Scientist: The target is UPF0122 protein MYPE4850 from Malacoplasma: MKELDLSQISLLIDFYGNLLTDKQLQNLIDYYFNDLSLSEIAANNNVSRTAIHDSIKKSKNELEQFENKLKFIYRFNLRKEIYKQIKDNNLLDQLLETEVEQLWKTK

The starting nanobody, numbered sequentially along its chain, is: EVQLVESGGGVVQPGGSLRLSCVASRIIFGLFTMAWYRQTPGNQRDWLATIGRVFKTSYADSVKGRFTVSRDNAKNTVYLQMNSLRPEDTALYYCRDMVWLYWGQGTLVTVSS

A model of the two together, with the target as the first chain:
Amino acid sequence: MKELDLSQISLLIDFYGNLLTDKQLQNLIDYYFNDLSLSEIAANNNVSRTAIHDSIKKSKNELEQFENKLKFIYRFNLRKEIYKQIKDNNLLDQLLETEVEQLWKTK
Amino acid sequence: EVQLVESGGGVVQPGGSLRLSCVASRIIFGLFTMAWYRQTPGNQRDWLATIGRVFKTSYADSVKGRFTVSRDNAKNTVYLQMNSLRPEDTALYYCRDMVWLYWGQGTLVTVSS
Repeated sequence: MKELDLSQISLLIDFYGNLLTDKQLQNLIDYYFNDLSLSEIAANNNVSRTAIHDSIKKSKNELEQFENKLKFIYRFNLRKEIYKQIKDNNLLDQLLETEVEQLWKTK
Repeated sequence: EVQLVESGGGVVQPGGSLRLSCVASRIIFGLFTMAWYRQTPGNQRDWLATIGRVFKTSYADSVKGRFTVSRDNAKNTVYLQMNSLRPEDTALYYCRDMVWLYWGQGTLVTVSS
């Protein structure tokens, strides 16, 4: 159950997570990637379980709205199909590096 | 084809250090969010650390301050630097791709006198 949702949310976080506050992002990471329950996250943050649930729901909705408007994941999936046809491994490696490195090298 | 390959495990004395590597196949189409887990016999795999392309690293409380995850995108590789090792760190260590949900085969770490 979480694994199917995890693949979808992982792409949203990888493309748009930098647009969230640090706290929003950490709560998503803890819930989806770090195997923490809502109760554990709530205890770690000294807030109610409901507050964490609402924060995660809001953050997920924000990520989905970014994708609905910007389509970076949709376009990446189209490029993936093109990448499968590239036979020059050196060119493919260079192209894949631009998909990851340049987007997030601001610090 | 094999998508994730861990290496660097071995036998070390308590207080020692090891660096694990996880090399990802280019079929993954770059490095996205990656995680390290470990497993002792008869138990589920326990999450240890997460590293993404857009966020800070995260650590389980049991390893925070002792383990450091890092990445080298040019080598398509994720690392787990393990310091101040304890006997309870003895386990089979796995990396996991969080986008495609692949697991590696694991690398064994043994901490004993």

All structures and binding effects here come from computation rather than measurement.

What does R53T/S58K do to the nanobody?

Colleague: R53 in CDR2 rests against target D14 and W104, while S58 grazes target Q26, I29 and N34. Predicted binding is greatly reduced. No reliable pose emerges, and either edit could be responsible.

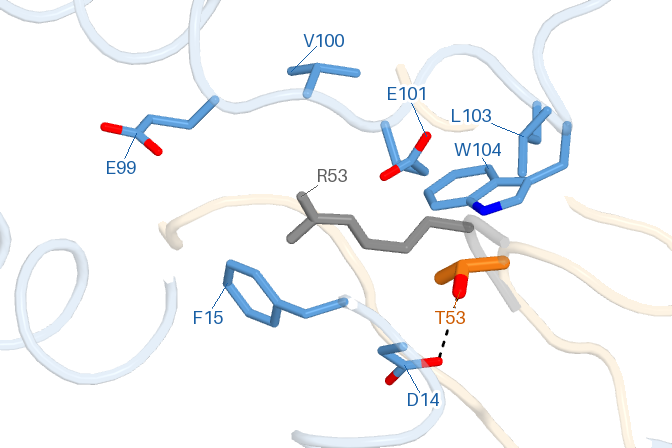
R53T near target D14 and W104, with the old side chain gray, the new one orange and target residues blue. The close-ups each come from a single predicted structure, whose polar contacts are dashed; some don't hold up in repeat predictions, and the text doesn't count them.

Scientist: And T50F/R96N?

Colleague: T50 in CDR2 touches target F33 and hydrogen-bonds to target N34, and R96 in CDR3 forms a salt bridge with target E3. This design underperforms badly in silico. Its placement is uncertain, but phenylalanine cannot make that side-chain hydrogen bond, nor asparagine the salt bridge.

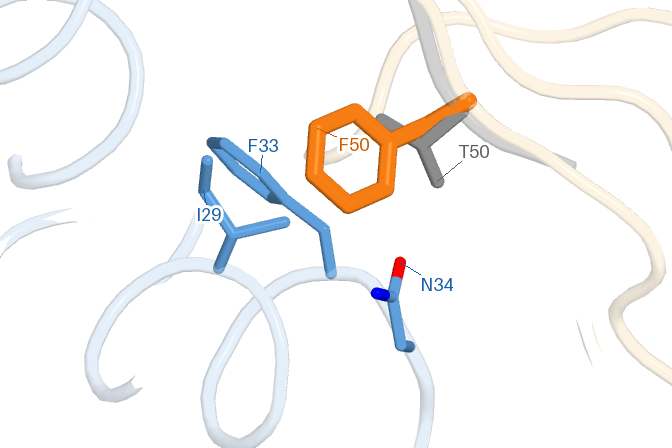
T50F overlaid on the parent's pose, near target I29, F33 and N34.

Scientist: How about R26M/S58E?

Colleague: R26 in CDR1 hydrogen-bonds to target N89 and pairs with target D93, whereas S58 has only glancing contacts. The modelled interaction gets weaker, with no dependable pose. Losing the charge pair may matter, though the added glutamate could too.

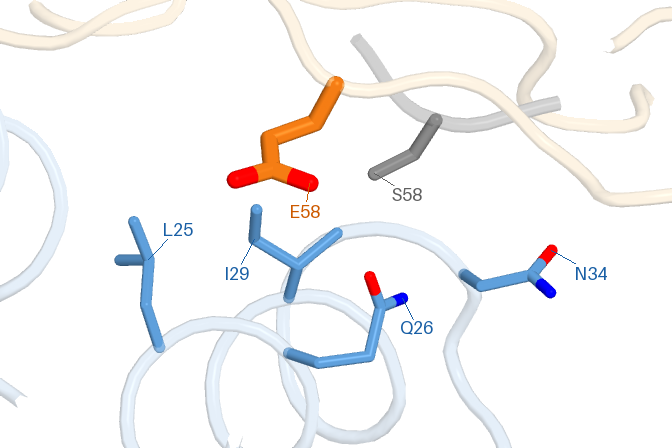
S58E beside target Q26, I29 and N34.

Scientist: What happens with F29W/F32W in CDR1?

Colleague: F29 has no consistent partner, and F32 lies against target L11 and F76. Predicted binding is reduced. W29 also lacks a consistent partner, while W32 keeps target F76 and trades L11 for F15. Binder L101 gains target S7, but binder T50 stops packing against target F33. The larger rings may shift the fit.

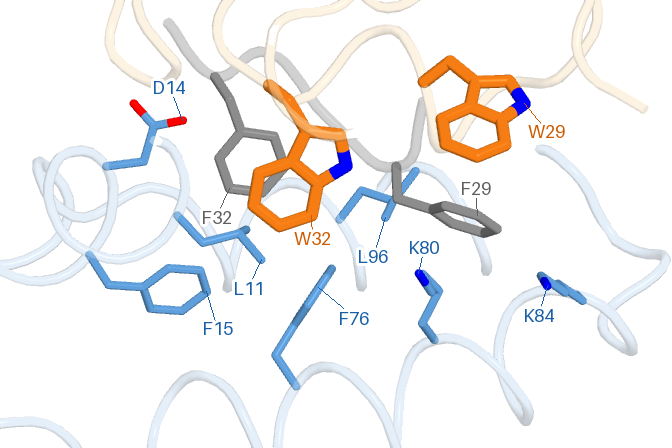
F29W/F32W with target L11, F15, F76 and L96.

Scientist: What about R96N alone?

Colleague: That isolates the arginine paired with target E3. The modelled interaction gets much weaker, and no trustworthy pose remains. This edit suffices for a large loss, probably because a short, neutral side chain cannot replace the salt bridge.

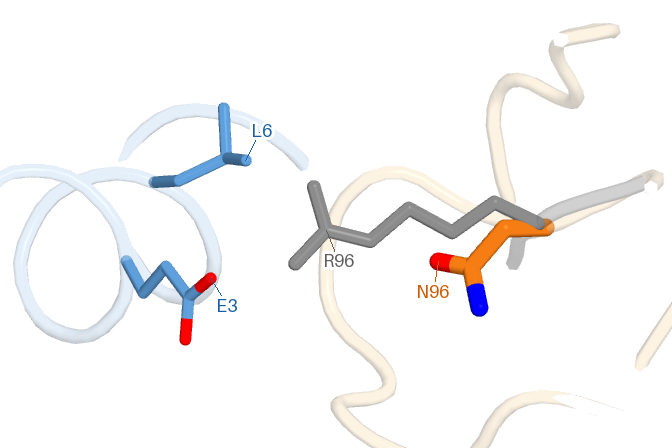
R96N overlaid on the parent's pose, near target E3 and L6.

Scientist: How does L31Y fare?

Colleague: L31 in CDR1 just brushes target V100. Predicted binding is essentially unchanged, so the parent sequence stays. Both Y31 and binder I28 now touch target L96, but the extra contact brings no evident benefit.

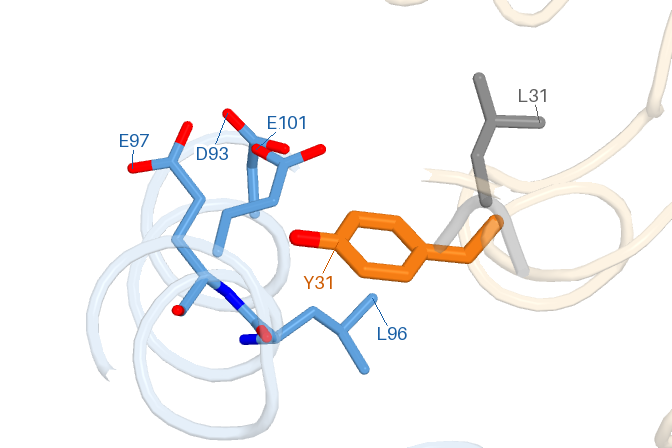
L31Y near target D93, L96 and E97.

Scientist: And F29D/R96D?

Colleague: F29 lacks a stable contact, while R96 pairs with target E3. The design falls far below the parent sequence in silico and has no convincing pose. Aspartate at 96 could repel target E3, although the effect of F29D cannot be separated out.

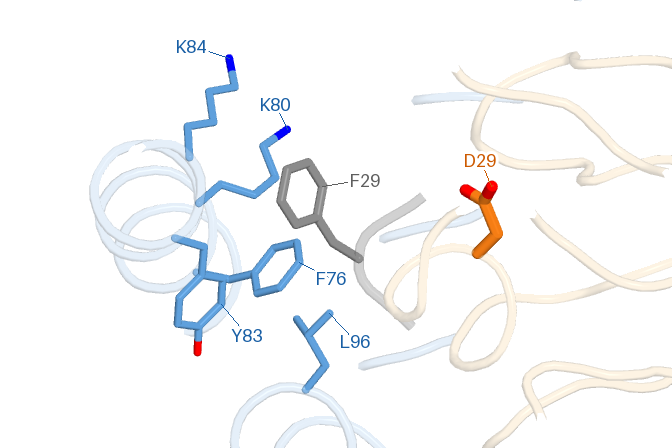
F29D overlaid on the parent's pose, near target K80, Y83, K84 and L96.

Scientist: What does R53W/V54Y do?

Colleague: Both CDR2 residues lean on target W104, and R53 also meets target D14. The modelled interaction weakens. The bulky rings might crowd this patch, but the pose is too uncertain to tell.

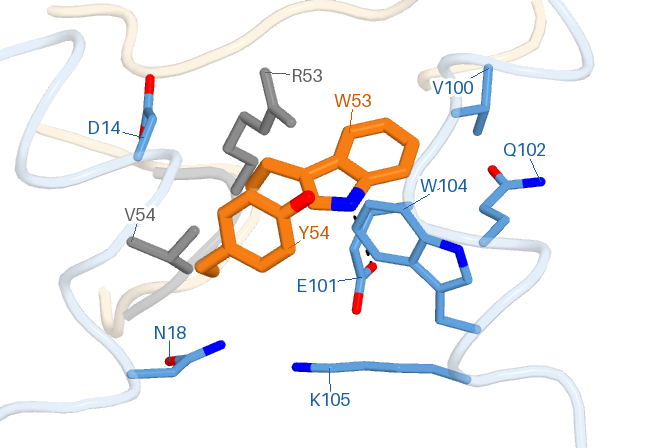
R53W/V54Y near target D14, N18 and W104.

Scientist: How about K56Y/M98A?

Colleague: K56 in CDR2 skims target D22, and M98 in CDR3 sits against target L6 and F33. Predicted binding is reduced, without a reliable pose. Alanine may be too small to cover that hydrophobic patch, though K56Y could also contribute.

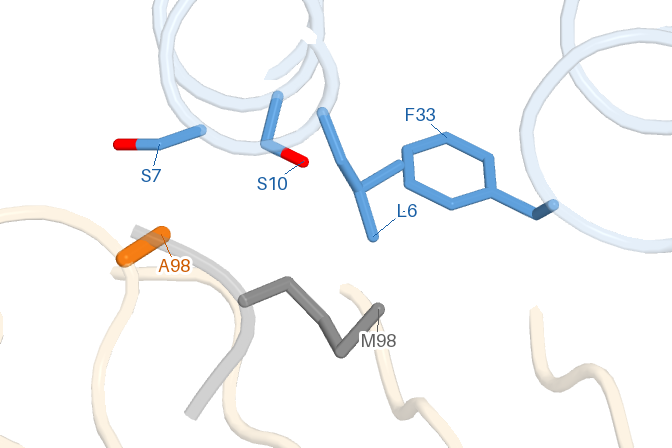
M98A near target L6, S10 and F33.

Scientist: And R53W by itself?

Colleague: Here only the arginine against target D14 and W104 changes. The design underperforms by a wide margin in silico. Its pose is unresolved, so a poor fit for the broad, rigid ring is only an inference.

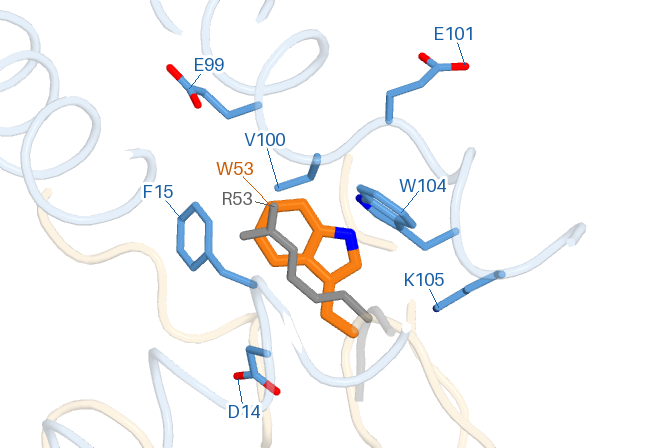
R53W near target D14, V100 and W104.

Scientist: What comes of F55R/L101F?

Colleague: F55 in CDR2 nestles among target I13, L25, I29 and F33, and L101 in CDR3 touches target E3 and L6. The modelled interaction gets weaker, with no settled pose. A charge among those nonpolar residues is probably costly, but neither edit is isolated.

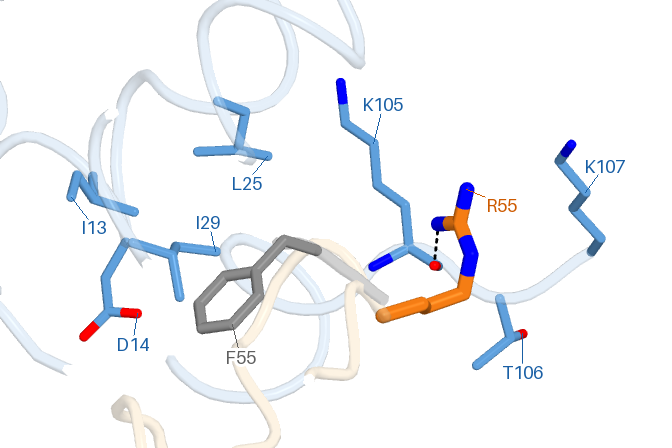
F55R near target I13, L25 and I29.

Scientist: What about L31V/R53L?

Colleague: L31 lightly touches target V100, and R53 lies against target D14 and W104. Predicted binding drops sharply, and the placement is unreliable. Every design changing 53 so far has lost ground, which suggests a sensitive position in this parent sequence.

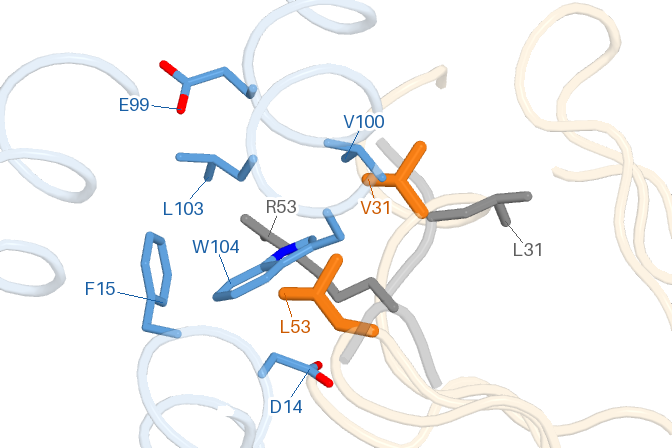
L31V/R53L overlaid on the parent's pose, near target D14, V100 and W104.

Scientist: How does K56R/M98F fare?

Colleague: K56 is only marginally in contact with target D22, while M98 covers target L6 and F33. Predicted binding is improved, and this becomes the parent sequence. R56 reaches target L25 and I29 and hydrogen-bonds to Q26. F98 keeps methionine's partners and adds a backbone hydrogen bond with target S10, while binder F32 picks up target F15. Arginine's reach and phenylalanine's nonpolar face could each help.

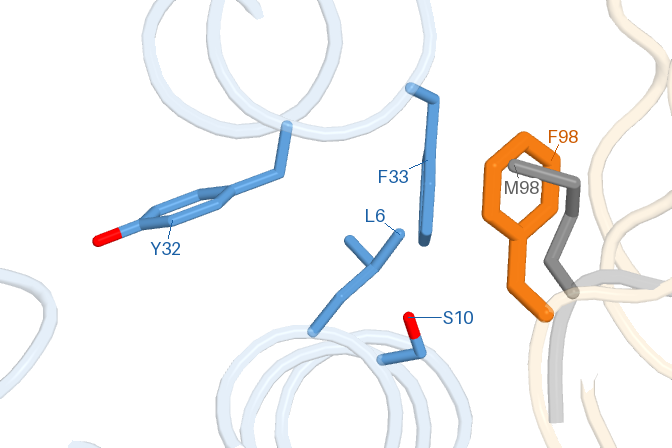
M98F with target L6, S10, Y32 and F33.

Scientist: What does T57P do on that background?

Colleague: T57 in CDR2 has no lasting contact with the target. The design outperforms the parent sequence in silico and replaces it. P57 lies against target W104, while binder R53 gains packing with target V100 and backbone-to-backbone hydrogen bonds with L103 and W104. Binder R56 lets go of target L25 and Q26, and binder T33 loses its backbone bond to target D14. Proline restricts the backbone, and may hold CDR2 in a shape that suits the target's C-terminal loop.

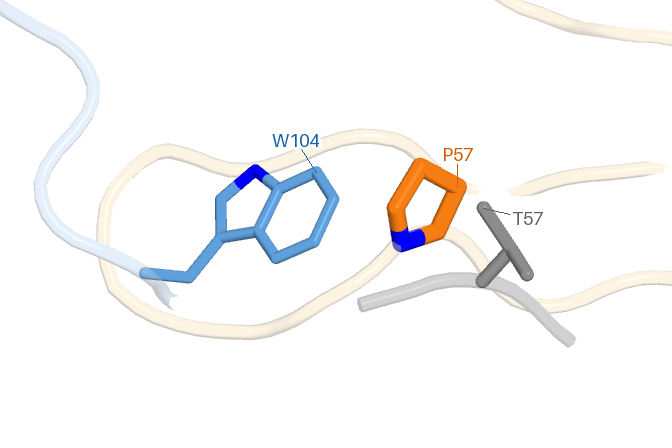
T57P beside target W104.

Scientist: And F98L?

Colleague: F98 contacts target L6 and F33. Predicted binding stays about level, so F98 remains. L98 keeps target F33 and the backbone bond with S10 but loses L6. Binder F29 gains target L96, and at target D14 a salt bridge from binder R53 appears as a hydrogen bond from binder T33 disappears. A sizeable nonpolar side chain seems sufficient at 98, aromatic or not.

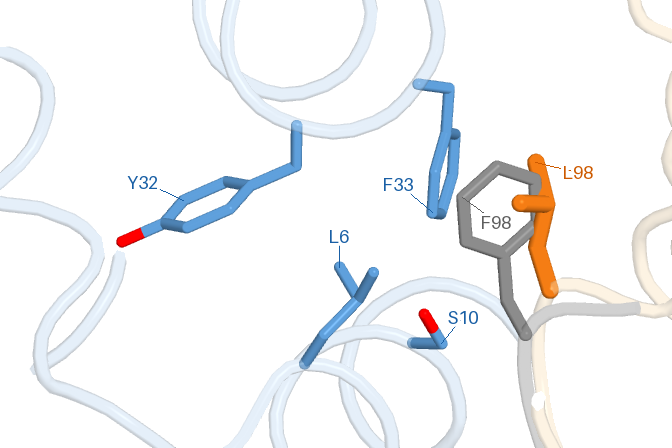
F98L near target L6, S10 and F33.

Scientist: What happens with I28F/R53I?

Colleague: I28 in CDR1 has no regular partner. R53 now touches target V100, hydrogen-bonds to the backbone of target D14, and pairs its own backbone with target L103 and W104. The modelled interaction gets stronger, and both edits join the parent sequence. F28 still has no regular partner, I53 retains target V100 and the L103 backbone bond, and binder R26 adds packing against target N89. Isoleucine may suit the loop contacts that arrived with P57, which the earlier edits at 53 lacked. Still, F28 could contribute indirectly.

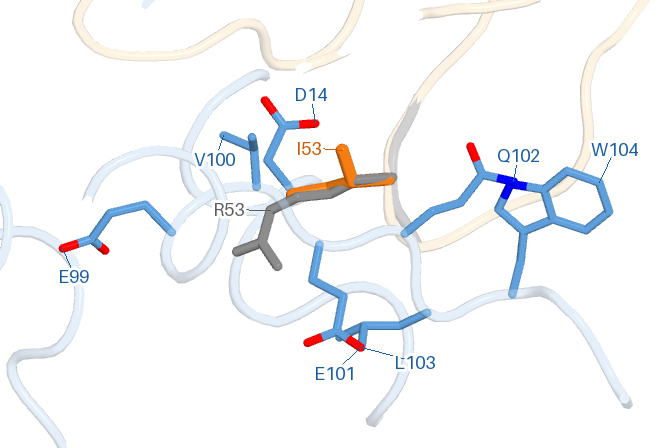
R53I near target D14, V100, L103 and W104.

Scientist: How about F55I?

Colleague: F55 now rests on target I29 and F33, with a backbone hydrogen bond to target W104. Predicted binding is greatly reduced, yet I55 keeps all those contacts. Elsewhere, binder L31 gains target V100 and binder W100 gains target K80. Binder R26 stops packing against target N89, and binder F32 and N73 lose contacts with target V100. These shifts don't clearly explain so large a drop, though isoleucine may fill the site less well than a flat ring.

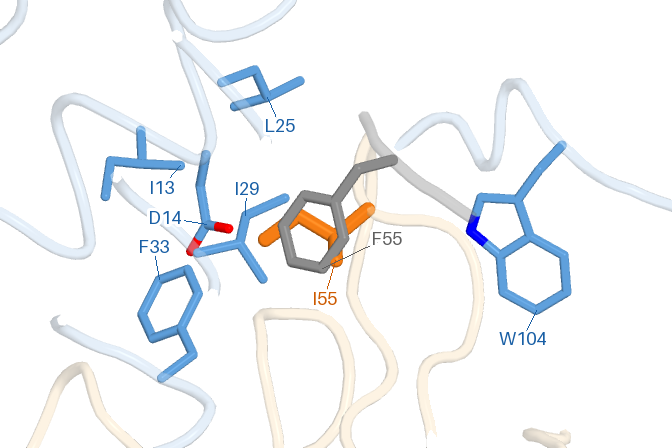
F55I among target I13, L25, I29, F33 and W104.

Scientist: And I53D/V99N?

Colleague: I53 touches target V100 and bonds through its backbone to target L103. V99 in CDR3 meets target L11 and makes a backbone hydrogen bond to target S7. The design underperforms in silico. D53 swaps its contacts for a hydrogen bond to the backbone of target E101, while N99 keeps valine's contacts and adds a hydrogen bond to target S10. The new bonds may not repay the cost of putting polar groups beside nonpolar surfaces, but either edit could be at fault.

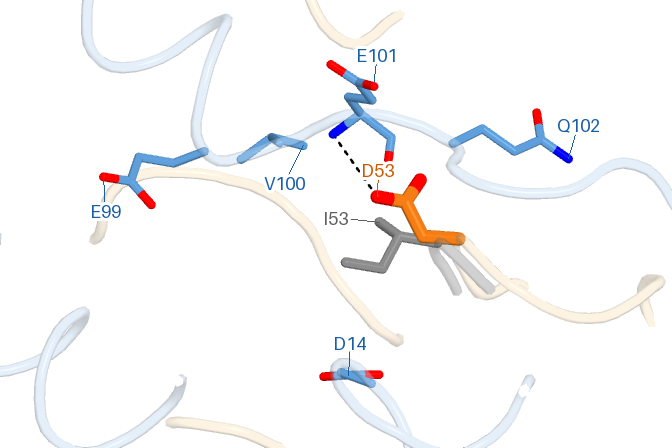
I53D near target D14, E99, V100 and E101.

Scientist: Which design is best overall?

Colleague: The one carrying I28F/R53I/K56R/T57P/M98F, which has a confidently modelled interface and far outperforms the starting nanobody in silico: EVQLVESGGGVVQPGGSLRLSCVASRIFFGLFTMAWYRQTPGNQRDWLATIGIVFRPSYADSVKGRFTVSRDNAKNTVYLQMNSLRPEDTALYYCRDFVWLYWGQGTLVTVSS

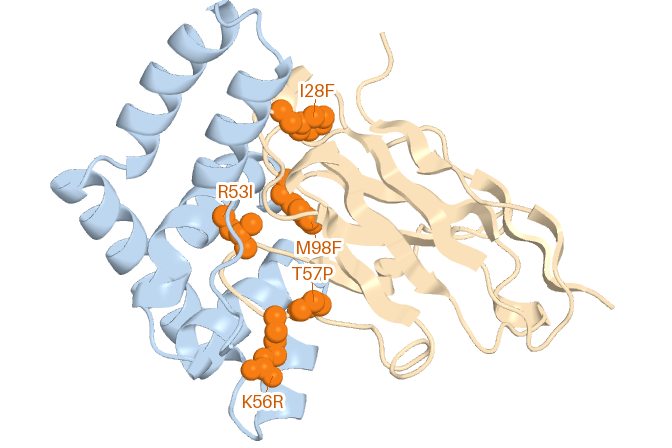
The final complex, with the target pale blue, the binder pale orange and side chains that differ from the start as orange spheres.

Scientist: So what does this target want from a binder?

Colleague: The predictions favor nonpolar coverage of its helices, supported by polar contacts. Binder F55 covers target I29 and F33, and even isoleucine is a poor substitute. Binder 98 takes phenylalanine or leucine against target F33, with binder V99 and L101 covering target L11 and L6. In CDR1, F32 meets target F15, F76 and V100, and F29 ends up against target Y83 and L96.

They also favor a CDR2 shaped to the target's C-terminal loop, with P57 and R56 against target W104 and, in that setting, I53 against target V100.

The polar contacts worth keeping are binder R26 with target D93, binder T33 with target D14, and binder T50 with target N34, though none is tested alone. Arginine is favored at binder 96 too, even though its salt bridge with target E3 is not among the final model's contacts.

The predictions argue against removing that arginine, replacing F55, or putting tryptophan at 53 in the starting loop. More tentatively, since the evidence comes from paired edits, they disfavor alanine at 98 and charged or polar side chains on the nonpolar patches.